# Substitutions in a minibinder against a SnoaL-like domain-containing protein

The target was a SnoaL-like domain-containing protein.

Target sequence: MNNQLEQNKINAIAFYKTMFDGEPEKAIKLYVGDEYRQHNPMVADGKAGIIEYFTRMKKEYPIKEVKFVRAIAQGDLVAMHTHQIWGEPDNKEYVTMDFFRFDENNKIVEHWDSIQEVIKNTKSGRTMY

Starting binder sequence: MKKVKIVFIDSDGNQVKPVLDNVSDEQVDGLLNLLKELLPDYEVDFVEEDGDDTVYIMIFKKS

Modelled complex:
């Protein structure tokens, strides 16, 4: 149980990192199972959809970074909190809250997120991450 | 005091996961800095879990 949860968290992080490094087909091969159900409204469903999205993102934002703020695993889910710096051309930053669902082999089969553009001057004085 | 899990991931996705127990926050910072100096062929990152005294240091082989 605990080893399974730990492996799911590691694999979610590694999946995200591999996608951001511009290797979406590698990310799918290593970390995705028989399907990839997508709930982000800007990404087409399935493995082909997420490959298309990150392939286009690589062209638009060739030097981008993802930082992993925290991750929590329970059952077959990993909740992920990221801070993303997309760099040129617009230098925008985003915070995401994601869920990944895993199969019994520590492979991702489903993804949800919410994405918010970073605003530096917050009412609390705290960062969004 | 923290448990530190170091996760090495090579370019093929193979993982090696050594564990250090009873590590102070100051020692975690020192370890992270030393790993960055010692492993120039790797990108070193760090994730801390909420509600758990476990720290992950994620280390990816640069392509």
């Amino acid at each position: 149980m605990n080893n399974q949860l730990e492996q799911n968290k590691i694999n979610a992080i590694a999946f995200y990192k591999t996608m951001f490094d511009g290797e979406p087909e590698k990310a799918i091969k290593l970390y995705v199972g028989d399907e990839y159900r997508q709930h982000n409204p800007m990404v087409a469903d399935g493995k082909a959809g997420i490959i298309e999205y990150f392939t286009r993102m690589k062209k638009e934002y060739p030097i981008k970074e993802v930082k992993f703020v925290r991750a929590i695993a329970q059952g077959d889910l990993v909740a992920m909190h990221t801070h993303q710096i997309w760099g040129e051309p617009d230098n925008k930053e985003y915070v995401t809250m994601d869920f990944f669902r895993f199969d019994e082999n520590n492979k991702i089969v489903e993804h949800w997120d919410s994405i918010q553009e970073v605003i530096k001057n917050t009412k609390s004085g705290r960062t969004m991450y | 005091m923290k448990k530190v899990k170091i996760v090495f991931i090579d370019s093929d996705g193979n993982q090696v996961k050594p564990v250090l127990d009873n590590v102070s926050d100051e020692q975690v910072d020192g370890l992270l800095n030393l790993l960055k100096e010692l492993l120039p062929d790797y990108e070193v990152d760090f994730v801390e879990e909420d509600g758990d005294d476990t720290v992950y240091i994620m280390i990816f082989k640069k392509s």

All structures, and all gains, losses and ties in binding, were computed rather than measured.

## 1. S11N, L35F, D45Y and E49V

The first trial combined S11N, L35F, D45Y and E49V. In the starting binder, Ser11 made a backbone hydrogen bond to target Lys26, Asp45 grazed target Phe68, and Glu49 formed a salt bridge with target Lys9. Helical Leu35 had no persistent target contact.

Together, these substitutions were predicted to strengthen binding, and the variant became the working design. Tyr45 packed against target Lys17 and Phe68, Val49 rested on target Lys9, and Asn11 kept the backbone bond. Binder Glu48 gained a salt bridge to target Arg70 and a backbone bond to target Ala71. Aromatic packing and better strand pairing plausibly helped, although no substitution was tested alone.

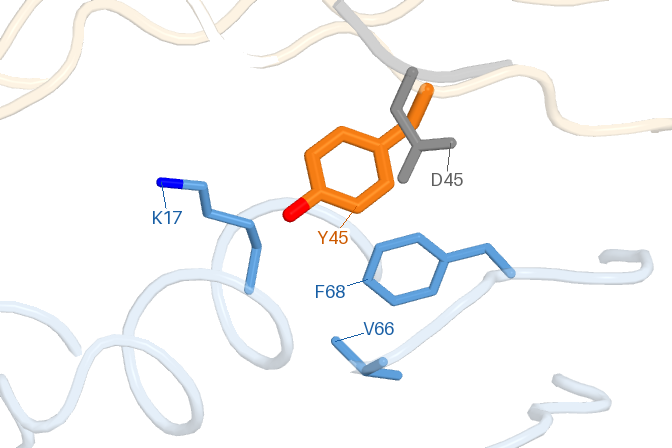
D45Y, with the old side chain in gray, the new one in orange, and target Lys17, Val66 and Phe68 in blue. Each close-up shows one of several predicted models, with close polar atoms joined by dashes; the text goes by what most predictions agree on, which may be fewer bonds.

## 2. G13V and E43K

G13V replaced a strand glycine bordering target Leu30 and Tyr31, while E43K reversed the charge of a glutamate paired with target Lys17.

With these substitutions, the binder was expected to bind far more loosely, and they were discarded. Val13 found no lasting contact, Lys43 only brushed target Asp21, and binder Asn11 and Gln15 lost their hydrogen bonds to the target. Both the broken salt bridge and the added bulk may have contributed.

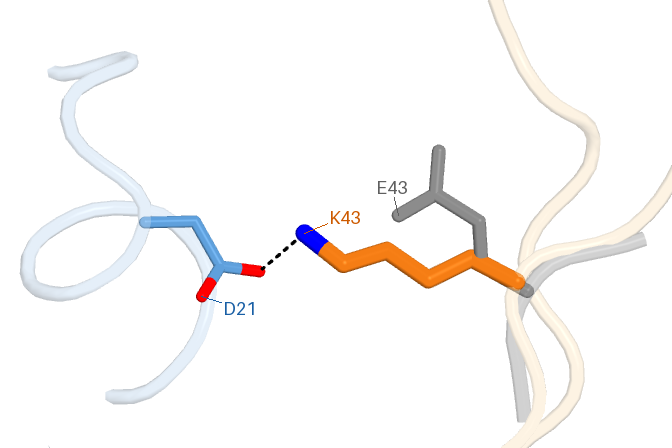
E43K near target Asp21, with the old binder superimposed on the new pose.

## 3. D12P and F60L

D12P altered a loop residue at the edge of target Leu30, and F60L replaced a ring lying against target Ala14 and Lys17.

Predicted binding was impaired, so the working design stood. The binder adopted a different pose, with Leu60 against target Leu30. Losing the ring may have unseated it, though proline could also have distorted the loop.

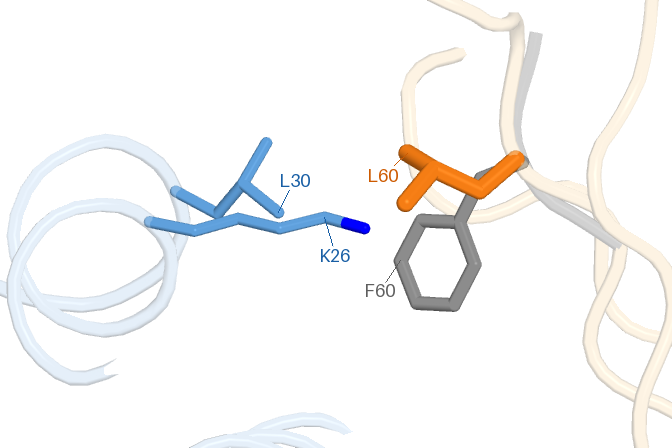
F60L with target Lys26 and Leu30, the old binder overlaid on the new pose.

## 4. D50Y

D50Y replaced a loop aspartate that formed a salt bridge with target Lys9, touched Ile72, and hydrogen-bonded to the target backbone at Ala71 and Ala73.

The variant was predicted to bind less avidly than the working design and was dropped. Tyr50 retained only the packing on target Ile72, suggesting that a bulky ring could not replace the short carboxylate's polar interactions.

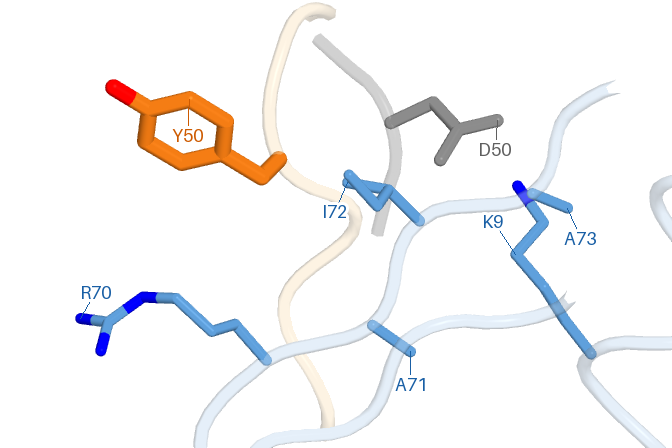
D50Y beside target Lys9 and Arg70 through Ala73.

## 5. D12E and M58I

D12E lengthened the loop residue near target Leu30, and M58I replaced a strand methionine resting on target Ile10 and Ile13.

The pair weakened computed binding and was not kept. Glu12 remained peripheral, Ile58 packed only on target Ile13, and binder Glu48 lost its bonds to target Arg70 and Ala71. Branched isoleucine probably lacked methionine's reach, although its effect was not isolated.

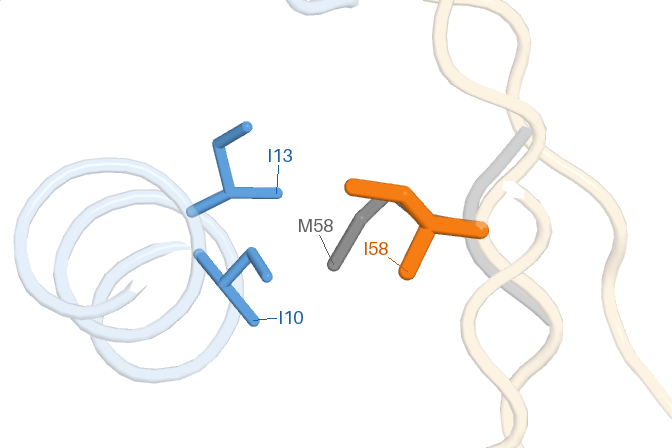
M58I with target Ile10 and Ile13.

## 6. E43L

E43L removed the carboxylate that paired with target Lys17 while lying near the like-charged target Asp21.

Once leucine was introduced, the binder was predicted to bind more loosely, so glutamate stayed. Leu43 scarcely reached either target residue. The salt bridge apparently mattered more than any relief from repulsion.

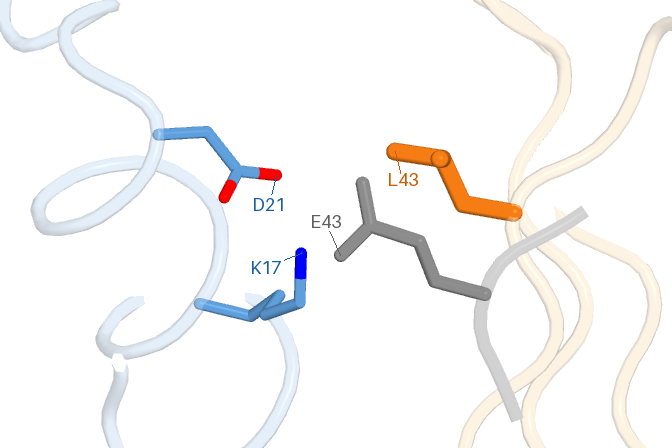
E43L with target Lys17 and Asp21.

## 7. K5H, V47R, E48V and F60Y

This trial combined K5H, V47R, E48V and F60Y. Binder Lys5 had formed a salt bridge with target Glu6, and Val47 had packed on target Ile13, Phe68 and Arg70. Binder Glu48 had bonded to target Arg70 and Ala71, while Phe60 had covered target Ala14 and Lys17.

Modelled binding was impaired, and the set was rejected. His5 lost the salt bridge, Arg47 and Val48 made only glancing contacts, and Tyr60 packed on target Lys17 alone. Backbone pairing with target Ala71 disappeared, so a loosened strand edge was one likely cause.

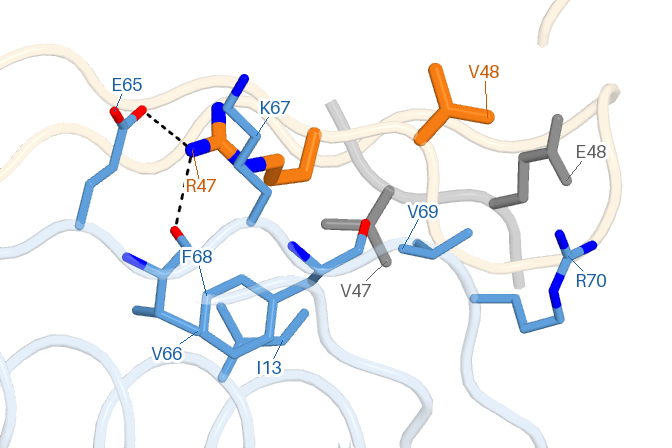
E48V and V47R with target Ile13 and Glu65 through Arg70.

## 8. V7L

V7L enlarged a residue on the binder's first strand that packed against target Ile10.

The variant was expected to bind far less avidly than the working design, and valine was retained. Leu7 still touched target Ile10, but binder Glu48 lost its bonds to target Arg70 and Ala71. Extra bulk may have nudged the sheet, though the contacts did not fully explain so large a loss.

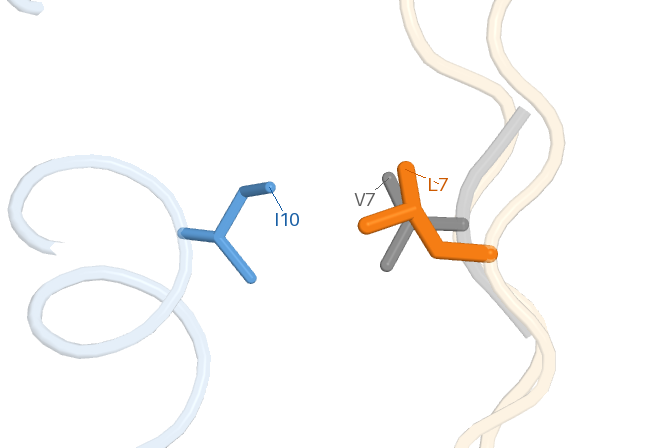
V7L against target Ile10.

## 9. Y45F and E48R

Y45F removed the hydroxyl from the ring on target Lys17 and Phe68, and E48R reversed the charge paired with target Arg70.

These substitutions were predicted to leave binding about as it was, and the working design was unchanged. Phe45 kept its packing and also reached target Ile13. Arg48 faced a like charge but preserved the backbone bond to target Ala71. Either the hydroxyl and salt bridge were dispensable, or opposing effects cancelled.

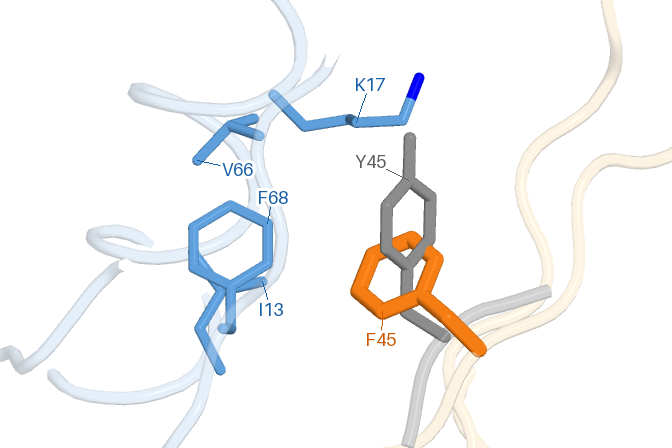
Y45F among target Ile13, Lys17, Val66 and Phe68.

## 10. S63Y

S63Y replaced the binder's terminal serine, which lightly touched target Glu23.

With tyrosine in place, the binder was modelled to bind more loosely, and the change was dropped. Tyr63 found no stable partner, and binder Lys17 stopped packing on target Ile10. These small changes offered no clear explanation.

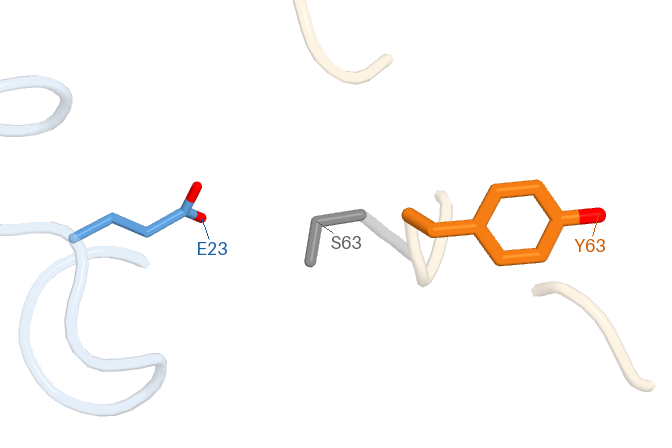
S63Y near target Glu23.

## 11. Q15P

Q15P replaced a strand glutamine that hydrogen-bonded to target Gln7 and Asn11.

Predicted binding was severely impaired, so glutamine remained. The variant could not be placed reliably on the target. Proline lacks both the side-chain amide and a backbone NH, and may have disrupted the strand as well as the contacts.

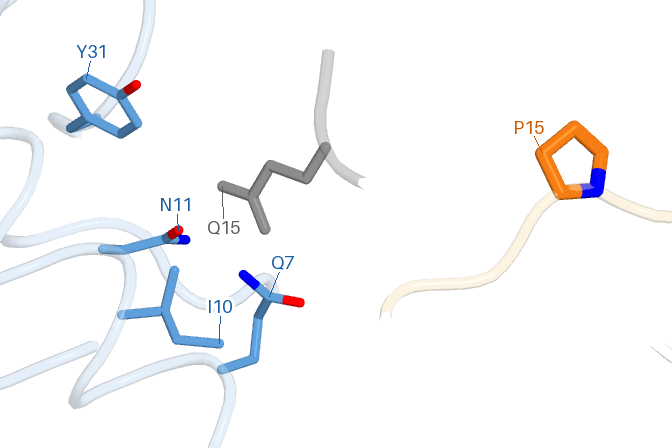
Q15P overlaid on the earlier pose, with target Gln7, Ile10, Asn11 and Tyr31.

## 12. K5T, F46Y, D50T and M58I

K5T and D50T replaced the salt-bridge partners of target Glu6 and Lys9, respectively. F46Y altered a ring grazing target Phe68, and M58I changed the residue spanning target Ile10 and Ile13.

The variant was predicted to bind less avidly than the working design and was set aside. Thr5 and Tyr46 made marginal contact, Thr50 kept only target Ile72, and Ile58 kept only target Ile13. The losses at binder positions 50 and 58 echoed earlier trials and probably contributed.

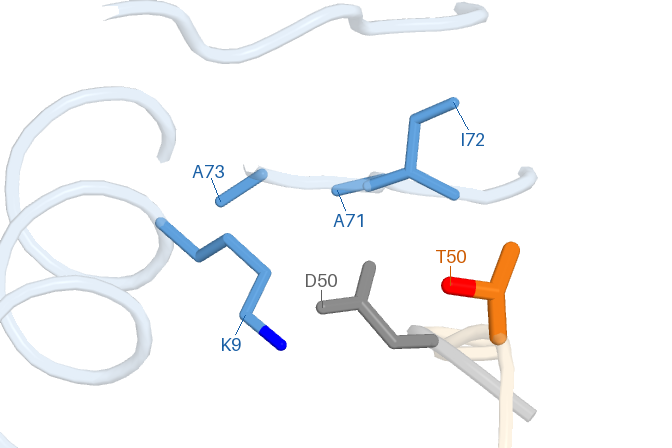
D50T with target Lys9, Ala71, Ile72 and Ala73.

## 13. V19T and Y56F

V19T changed a strand residue with no sustained target contact, and Y56F removed the hydroxyl from a ring packed on target Lys9 and Ile10.

The pair strengthened predicted binding and entered the working design. Thr19 stayed out of contact, whereas Phe56 packed against target Glu6, Lys9, Ile10 and Ile13. Broader coverage of the helix was the likelier cause, although an indirect effect of Thr19 could not be excluded.

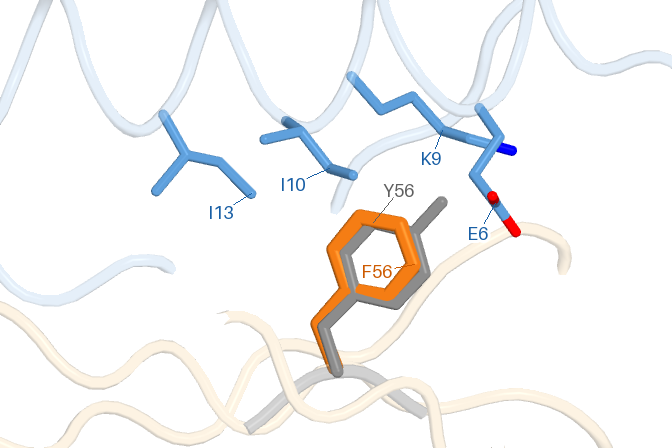
Y56F against target Glu6, Lys9, Ile10 and Ile13.

## 14. I9Y, F46M, E48L and F56W

I9Y changed a residue skirting target Ile10, Ala14 and Tyr31, and F46M one grazing target Phe68. E48L replaced the glutamate bonded to target Val69, Arg70 and Ala71, while F56W enlarged the ring on the target helix.

So altered, the binder was expected to bind far more loosely, and the set was discarded. No dependable pose emerged. The larger rings may have crowded the helix, but individual effects could not be separated.

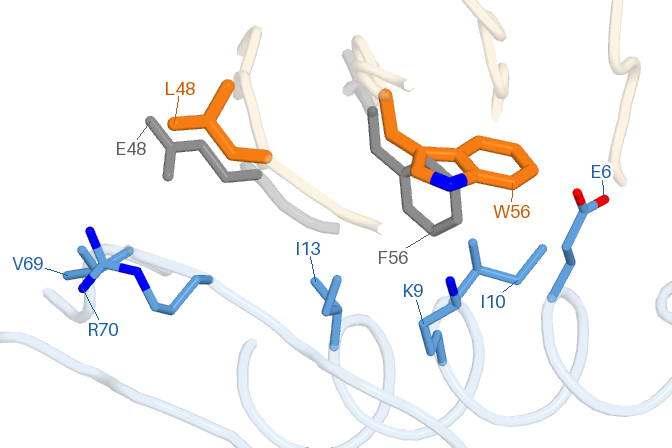
F56W and E48L with target Glu6, Lys9, Ile10, Ile13, Val69 and Arg70.

## 15. M58R

M58R replaced the methionine on target Ile10 and Ile13 with arginine.

Computed binding was greatly impaired, and methionine was kept. The variant's position on the target was uncertain, plausibly because a charge was costly to bury against this hydrophobic patch.

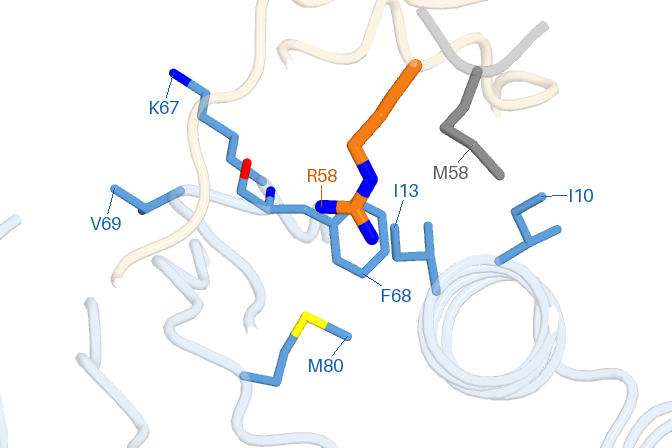
M58R overlaid on the earlier pose, with target residues including Ile10, Ile13 and Phe68.

## 16. N11Q, G13W, M58I and F60R

N11Q changed the loop residue bonded to target Lys26, and G13W the glycine near target Leu30 and Tyr31. M58I and F60R replaced side chains that together covered target Ile10, Ile13, Ala14 and Lys17.

The variant was predicted to bind far less avidly than the working design and was rejected. In a shifted pose, Trp13 lay on target Ile13, Ala14 and Lys17, while Arg60 approached that lysine's like charge. Binder Val7, Gln11, Gln15 and Ile58 lost packing or hydrogen bonds. The tryptophan's new contacts apparently could not offset these losses.

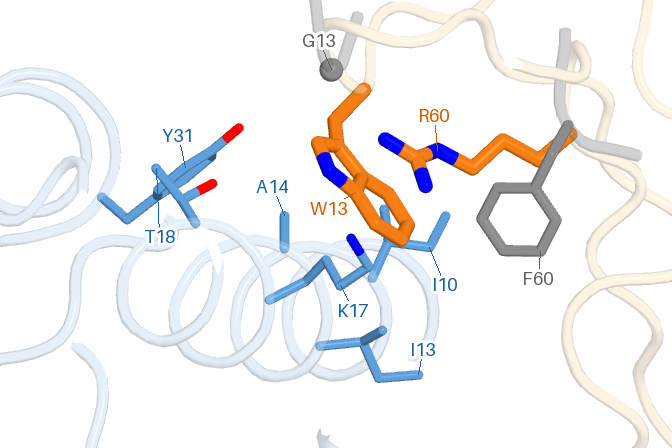
G13W and F60R with target residues including Ile13, Ala14 and Lys17, the old binder superimposed on the new pose.

## 17. E43D

E43D shortened the acidic side chain paired with target Lys17 and close to target Asp21.

This substitution was predicted to strengthen binding and was adopted. Asp43 kept the same packing, salt bridge and nearby like charge, so the contacts did not explain the gain. A shorter side chain may have given up less flexibility on pairing.

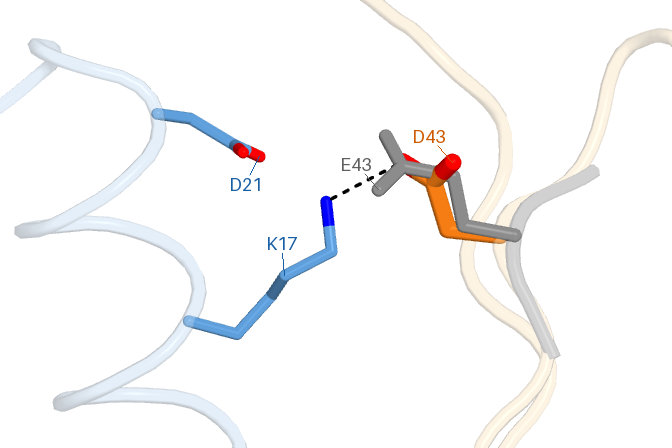
E43D with target Lys17 and Asp21.

## What the predictions favored

The best design carried S11N, V19T, L35F, E43D, D45Y, E49V and Y56F, and was predicted to bind far better than the starting design, with a confidently modelled interface.

Final binder sequence: MKKVKIVFIDNDGNQVKPTLDNVSDEQVDGLLNLFKELLPDYDVYFVEVDGDDTVFIMIFKKS

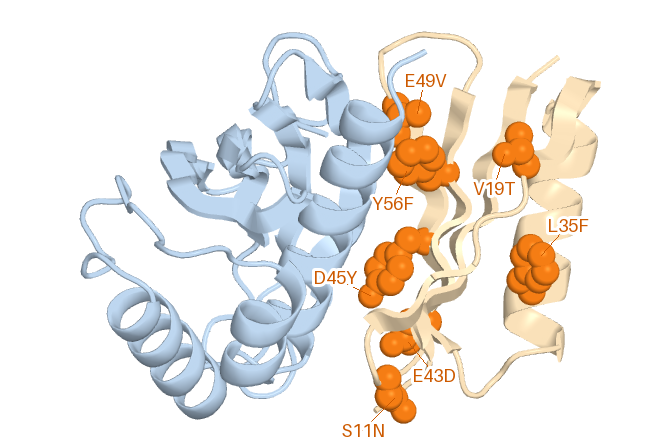
The final complex, with the target in pale blue, the binder in pale orange, and side chains that differ from the start as orange spheres.

The predictions favored a closely fitted hydrophobic face against target Ile10, Ile13, Ala14 and Phe68. On the binder, this meant compact valines at 7 and 47, flexible methionine at 58, phenylalanines at 56 and 60, and an aromatic ring at 45. Of these positions, only 7 and 58 were tested alone.

Around that face, they favored backbone pairing of binder residues 48 and 50 with the target strand at Ala71, and aspartates at 43 and 50 opposite target Lys17 and Lys9. The best design also kept binder Lys5 beside target Glu6, the Gln15 amide bonded to target Gln7 and Asn11, and the backbone bond from position 11 to target Lys26.

They disfavored extra bulk at binder position 7, proline at 15, loss of the acid at 43 or 50, arginine at 58, and tyrosine at 63.